The starting design was a 123-residue nanobody modelled against an IPExxxVDY family protein from Flavobacteriaceae.

Target: MRTFKLDFDDFLDDDFELLAIHTTLESYHLAYFMNLTFDIQFKKSELIQDFDFYEFNDEKNKSLWNLVANKGVQEQADTLEEQSTLFFEAKSNRVYLLPEYKKVDYLVKIEHNTYNTQNLISKMNTIPQIITTFVIDVPTLKSKNNLIFY

Starting design: QVQLVESGGGLVQAGGSLRLSCAASESTSSLNRMGWFRQAPGPEREFVATIKWRIGLAYYRNSVKGRFTISRDNAKNTVYLQMNNMKPEDTAVYYCAAFLVRFSSTNTLYLYWGQGTQVTVSS

Modelled complex:
């Protein structure tokens, strides 16, 4: 009879870069511009409930890219709203993938990244309407388990 | 419920090779990852290798990189561990693991284990 504890470190995808992006772009537009800029092929995926999520599996380089909205919407049952006009309305709550970074609009996770970090940021900054791009120090995240996508 | 059945363990001489197999039950379409852990006499079960089921991307404990290779056969719901250039330190019970993560704002992790298979490396 034995017990053991598993935590994030046992399954750590520790060979990745995490970028935070502040932008006014919609998720599909950001994915489009990133596809052009990095010569990649983000495709939208419904794998991550509540958040816009894009995937590019670079099979040639054994690298995996994800673009994910940091702000999402979780549906919950509503009480009836009486505002006048007879509509039932589902109530929705704002949720965050990384709550400690509420002002970040998007996150980019690159597993087995082949880019130099400075080159990544420089190329991201060529995209129209990017306000800021910075690297998140993953070991310091309290919500890093939310970055386990697969 | 996912059920995992390991096979391929046994006795091998140092420098030799073994191949472990782990077959998952037919209800595995929701699995995210499969992998291998091992437990030697001593305190802890240690990570060996995982593979992202759909993507095929693999991760290894540093001490086995270059010697061990994880692979999968989606059609057979089976994961393999090819262990080459084996060392006495690799002696352990090897456990297959399968992971199901429901990805949402409130992620849920389910972990399934096999019964384990003994691997013994003689010097």
């Amino acid at each position: 009879m034995r017990t053991f504890k598993l935590d994030f470190d046992d399954f750590l995808d520790d060979d990745f870069e995490l970028l935070a992006i502040h932008t006014t772009l919609e998720s599909y537009h950001l994915a489009y511009f990133m596809n052009l800029t990095f010569d990649i092929q983000f495709k939208k995926s419904e794998l991550i409930q509540d958040f816009d999520f894009y995937e590019f599996n670079d099979e040639k380089n054994k690298s995996l890219w994800n673009l994910v909205a940091n702000k999402g919407v979780q549906e919950q049952a509503d009480t009836l709203e009486e505002q006048s006009t007879l509509f039932f309305e589902a109530k929705s709550n704002r949720v965050y993938l990384l709550p400690e970074y509420k002002k970040v609009d998007y996150l980019v996770k690159i597993e087995h990244n082949t880019y130099n970090t400075q080159n990544l940021i420089s190329k991201m900054n060529t995209i129209p309407q990017i306000i800021t791009t910075f690297v998140i120090d993953v070991p310091t995240l309290k919500s890093k388990n939310n970055l386990i996508f697969y | 419920q996912v059920q995992l059945v390991e096979s391929g363990g046994g006795l091998v001489q140092a420098g030799g090779s073994l191949r472990l197999s782990c077959a998952a039950s037919e209800s595995t379409s929701s699995l995210n990852r499969m992998g291998w852990f091992r437990q030697a006499p001593g305190p802890e079960r240690e990570f060996v290798a995982t593979i992202k089921w759909r993507i095929g991307l693999a991760y290894y404990r540093n001490s086995v990189k270059g010697r061990f290779t994880i692979s999968r056969d989606n059609a057979k719901n089976t994961v393999y561990l090819q262990m080459n250039n084996m060392k006495p330190e690799d002696t352990a019970v090897y456990y297959c693991a399968a992971f199901l993560v429901r990805f949402s704002s409130t992620n849920t992790l389910y972990l399934y284990w096999g019964q384990g298979t003994q691997v013994t490396v003689s010097s």

All structures and effects described here were computational predictions, and binding was never measured. Residues are numbered sequentially along each chain, not by an antibody scheme.

The binder's R33, K52 and R54 formed salt bridges with an acidic set of target residues, D13, E111 and E55. Its CDR1 and CDR2 gathered around the target's C-terminal Y150. In CDR3, F99 rested on target F11, and F103 lay against target L47, I48, F149 and Y150. Each candidate was made from the baseline, the best design up to that point.

## Candidate 1

On this prediction, S30→R in CDR1 with K52→R and G56→A in CDR2 would make binding stronger. In a shifted pose, R30 reached target L47, and the A56 backbone hydrogen-bonded to target K62. R52 kept the salt bridge to target E111 and bonded to the backbone of target Y150, while losing the bridge to target D13 and a like-charge approach to target K109. Any of the mutations may have helped, and all entered the baseline.

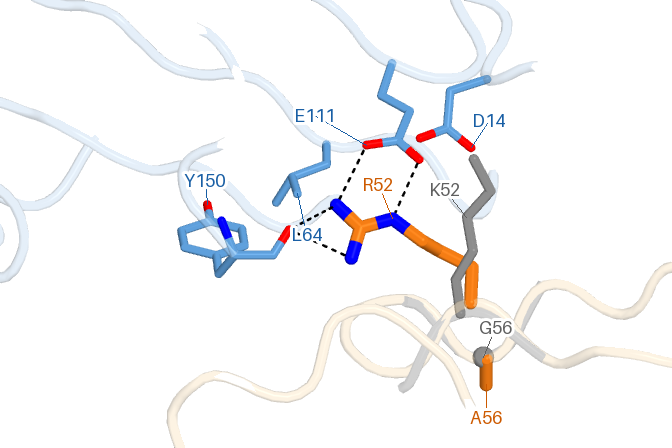
K52→R and G56→A, with the old binder (gray side chains) superposed on the new pose (orange), near target E111 and Y150 (blue). In every panel, a dashed line is a polar contact in that particular model; the discussion ignores those that don't recur across predictions.

## Candidate 2

R52→L in CDR2 and Y112→V in CDR3 likely made a far poorer binder than the baseline. The candidate could not be placed reliably. Leucine cannot reproduce the bonds from R52 to target E111 and Y150, a plausible cause, although Y112 had also touched target M1.

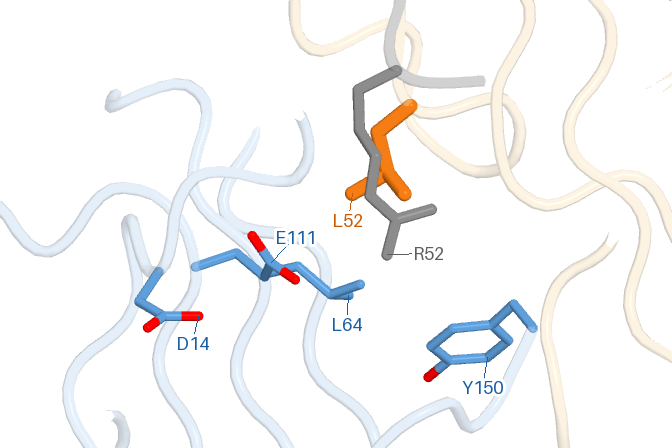
R52→L beside target D14, L64, E111 and Y150.

## Candidate 3

Given I55→H in CDR2 with T108→R and L111→W in CDR3, the model expected greatly diminished binding. H55 gained a hydrogen bond to target E55, and W111 a backbone bond to target F4. However, the pose shifted, and binder R108 and R33 lay near target K5 and K109, respectively. Repulsion between these positive charges may have outweighed the gains.

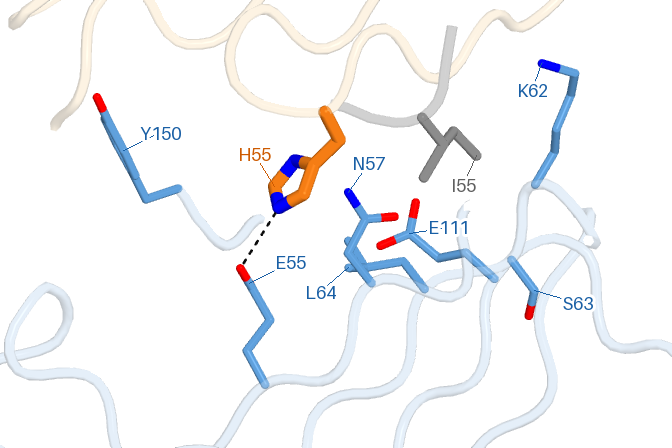
I55→H among target E55, N57, K62 and L64.

## Candidate 4

Modelling R54→K in CDR2 suggested essentially unchanged binding. Lysine preserved the salt bridge to target E55 and the contacts with target N57, L64 and Y150, so either long, positive side chain appeared adequate. The baseline retained arginine.

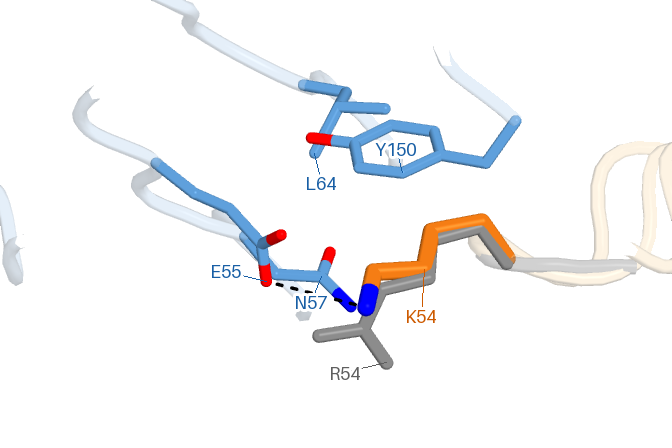
R54→K beside target E55, N57, L64 and Y150.

## Candidate 5

As predicted, Y110→L in CDR3 would leave binding about the same. Neither residue made a persistent contact with the target, and the mutation was not kept.

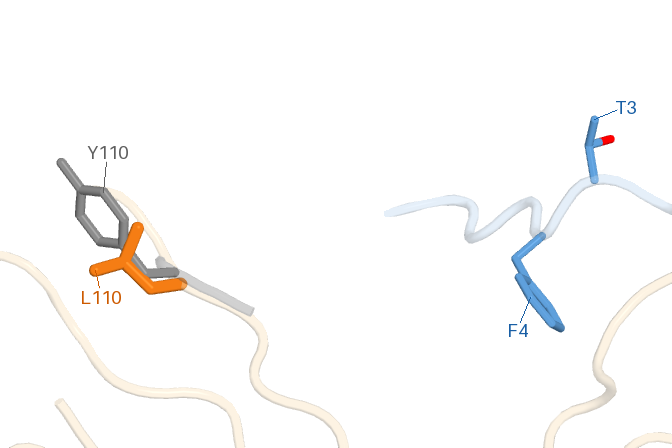
Y110→L with target T3 and F4.

## Candidate 6

With R52→N in CDR2 and N107→L in CDR3, the predicted binder was far poorer than the baseline. No dependable pose emerged. Asparagine lacked the charge to pair with target E111, and leucine lacked the amide with which N107 had bonded to the backbone of target I148. Either loss could have been responsible.

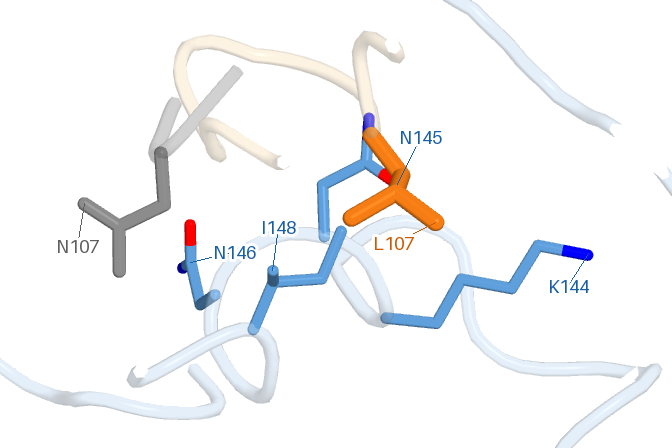
N107→L, superposed on the baseline pose, near target N145, N146 and I148.

## Candidate 7

For R54→Y and Y59→R in CDR2 with N107→D in CDR3, the model expected sharply diminished binding. Y54 lost the salt bridge to target E55, and D107, a poor hydrogen-bond donor, lost the bond to the backbone of target I148. R59 reached target D10, but the pose shifted and CDR2 lost contacts with target K62.

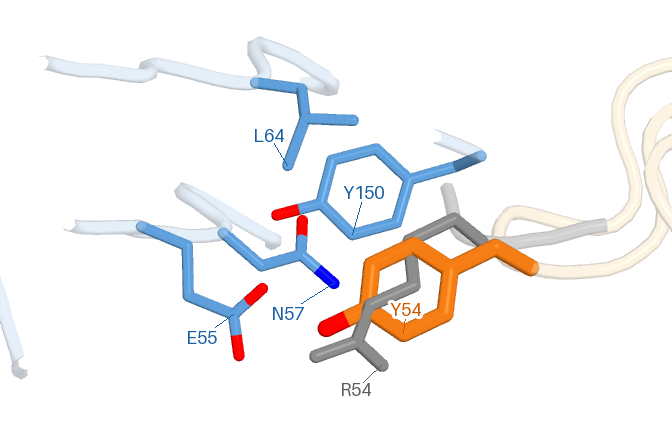
R54→Y beside target E55, N57, L64 and Y150.

## Candidate 8

Modelling L57→Y in CDR2 and N107→Q in CDR3 suggested better binding. Q107 hydrogen-bonded to the target backbone at N145 as well as I148, plausibly through its longer reach. In the shifted pose, Y57 left target K62 but stayed against target H112, to which binder Y59 now hydrogen-bonded. The contributions could not be separated, and both mutations joined the baseline.

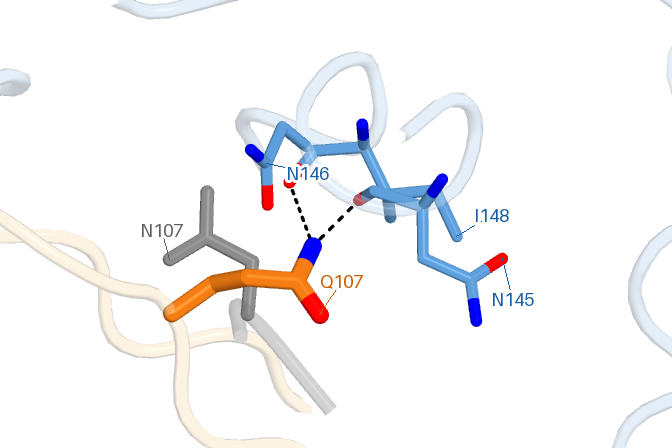
N107→Q beside target N145, N146 and I148.

## Candidate 9

On this prediction, Y57→Q and Y59→R in CDR2 would make binding much weaker. Both tyrosines had rested on target H112. Q57 found no lasting partner, and R59 bonded to the backbone of target D10 instead, suggesting that aromatic packing around the histidine mattered.

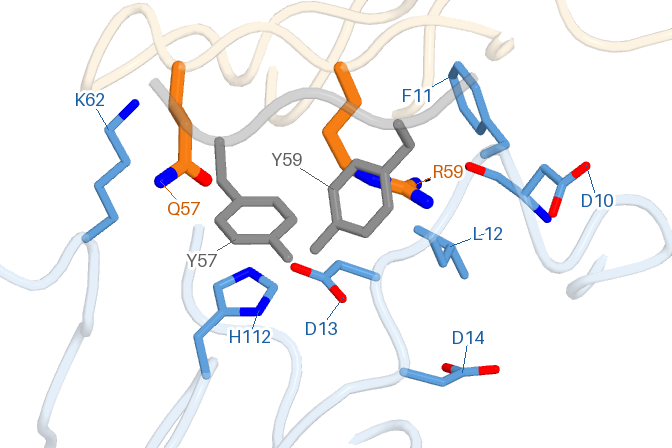
Y57→Q and Y59→R with target D10, D13 and H112.

## Candidate 10

Y57→S and Y59→Q in CDR2 with S105→K in CDR3 likely gave a much poorer binder than the baseline. Its placement was too uncertain to interpret. Possible causes were removal of the rings against target H112 and replacement of the serine that had bonded to target Q74.

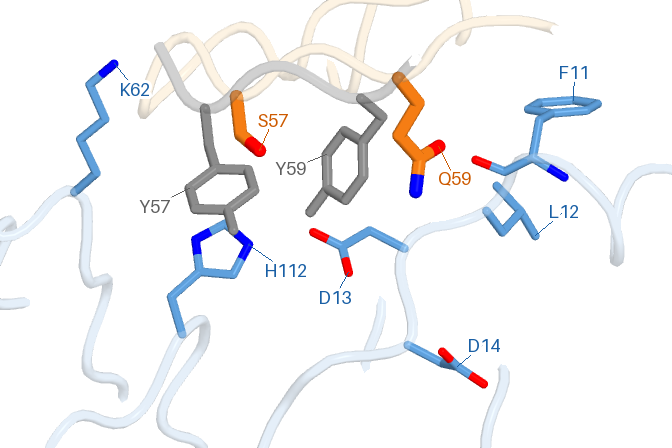
Y57→S and Y59→Q with target D13, K62 and H112.

## Candidate 11

Given R33→K in CDR1, the model expected improved binding. Like arginine, lysine lay against target F11, bonded to its backbone and formed a salt bridge with target D14. The contacts therefore did not explain the gain. K33 was carried into the baseline.

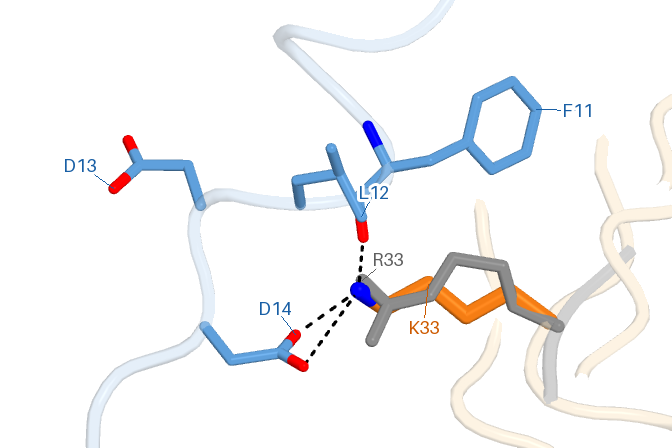
R33→K beside target F11 and D14.

## Candidate 12

Modelling N32→M in CDR1 with S104→Y and S105→F in CDR3 suggested poorer binding. M32 gained packing against target L12 and I148 but lost the hydrogen bond to the backbone of target Y150. F105 likewise traded a bond to target Q49 for packing against target Q74 and V95, while Y104 only grazed the target. Added nonpolar contact apparently did not compensate for the polar bonds.

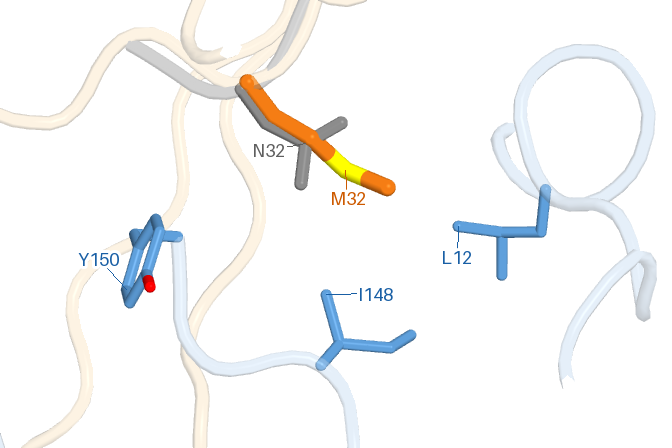
N32→M beside target L12, I148 and Y150.

## Candidate 13

K33→R, R54→K and S105→A, one in each CDR, were predicted to make binding far weaker. The pose shifted, R33 lacked the salt bridge to target D14, and A105 could not bond to target Q49. Earlier single mutations had favored K33 and tolerated K54, which implicated the reversal at 33, perhaps alongside the lost serine hydroxyl.

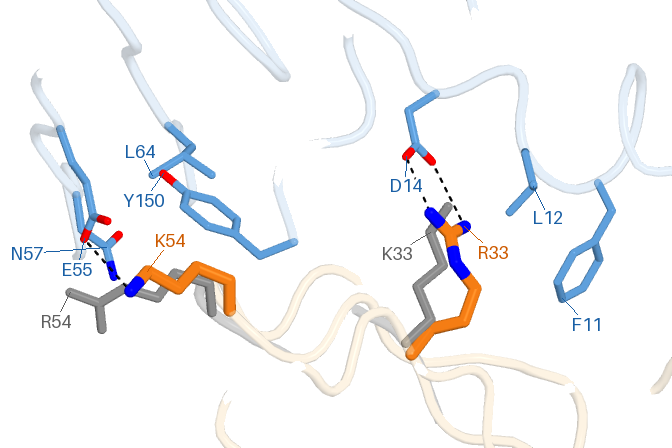
K33→R and R54→K with target F11, D14, E55 and Y150.

## Candidate 14

Y57→F in CDR2 gave a predicted binder poorer than the baseline. The ring still met target H112, although binder T50 lost contact with target F11. The tyrosine hydroxyl seemed useful, but no direct bond accounted for its benefit.

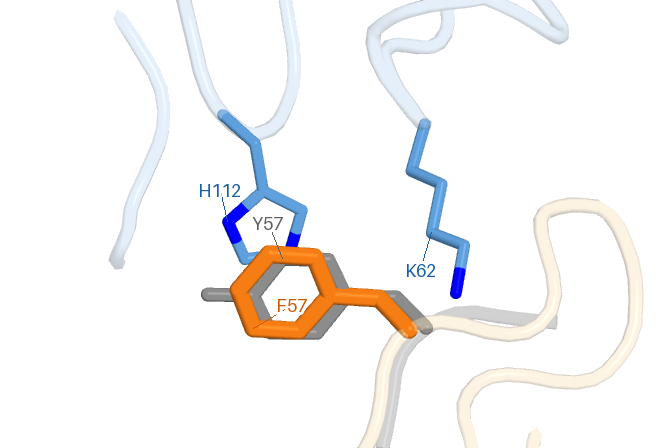
Y57→F beside target K62 and H112.

## Candidate 15

Given S104→G in CDR3, the model expected essentially unaltered binding. Both residues only brushed target Q49 and D50, suggesting that this side chain contributed little. Serine was retained.

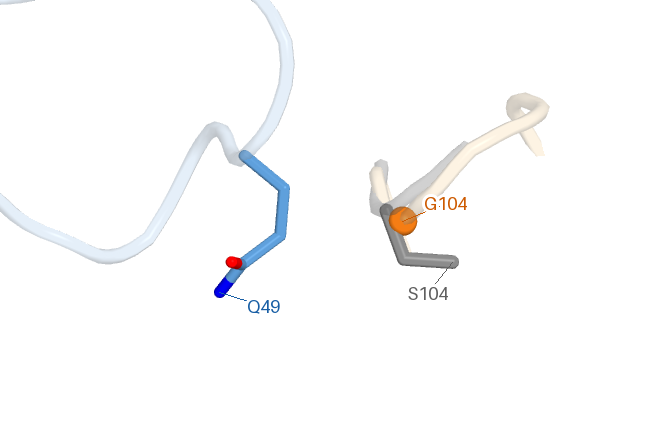
S104→G near target Q49.

## Final design

Candidate 11 was the best overall, with a confidently modelled interface and far better predicted binding than the starting design. It carried S30→R, R33→K, K52→R, G56→A, L57→Y and N107→Q.

Final sequence: QVQLVESGGGLVQAGGSLRLSCAASESTSRLNKMGWFRQAPGPEREFVATIRWRIAYAYYRNSVKGRFTISRDNAKNTVYLQMNNMKPEDTAVYYCAAFLVRFSSTQTLYLYWGQGTQVTVSS

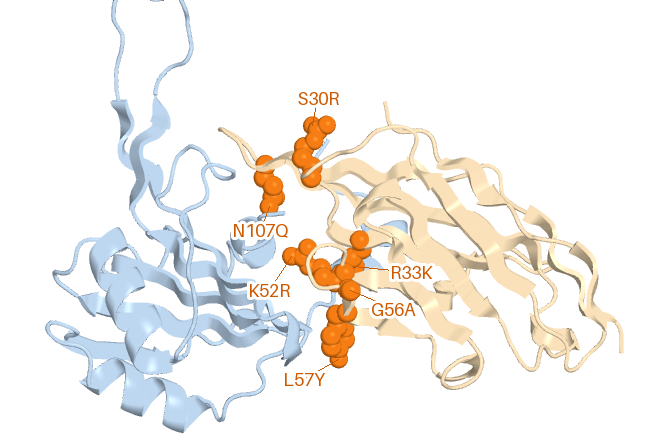
The final complex, with the target pale blue, the binder pale orange and the mutated side chains as orange spheres.

## What the target favored

The predictions favored positive binder residues facing the target's acids: lysine at 33 against D14, arginine at 52 against E111, and either at 54 against E55. They also favored tyrosines at 57 and 59 around target H112, and hydrogen bonds from binder N32 and Q107 to the target's C-terminal backbone and from S105 to target Q49.

Hydrophobic contact came from binder F37, F99 and L111 around target F11, I55 against target L64, and V101 and F103 against target F149, although none was tested alone. Binder positions 104 and 110 tolerated the single mutations tried.

The predictions argued against removing the hydroxyl at binder position 57. On the less direct evidence of combined mutations, they also disfavored neutralizing 52 or 54, replacing the aromatic rings at 57 and 59, making 32, 105 or 107 nonpolar, and placing positive charge beside target K5.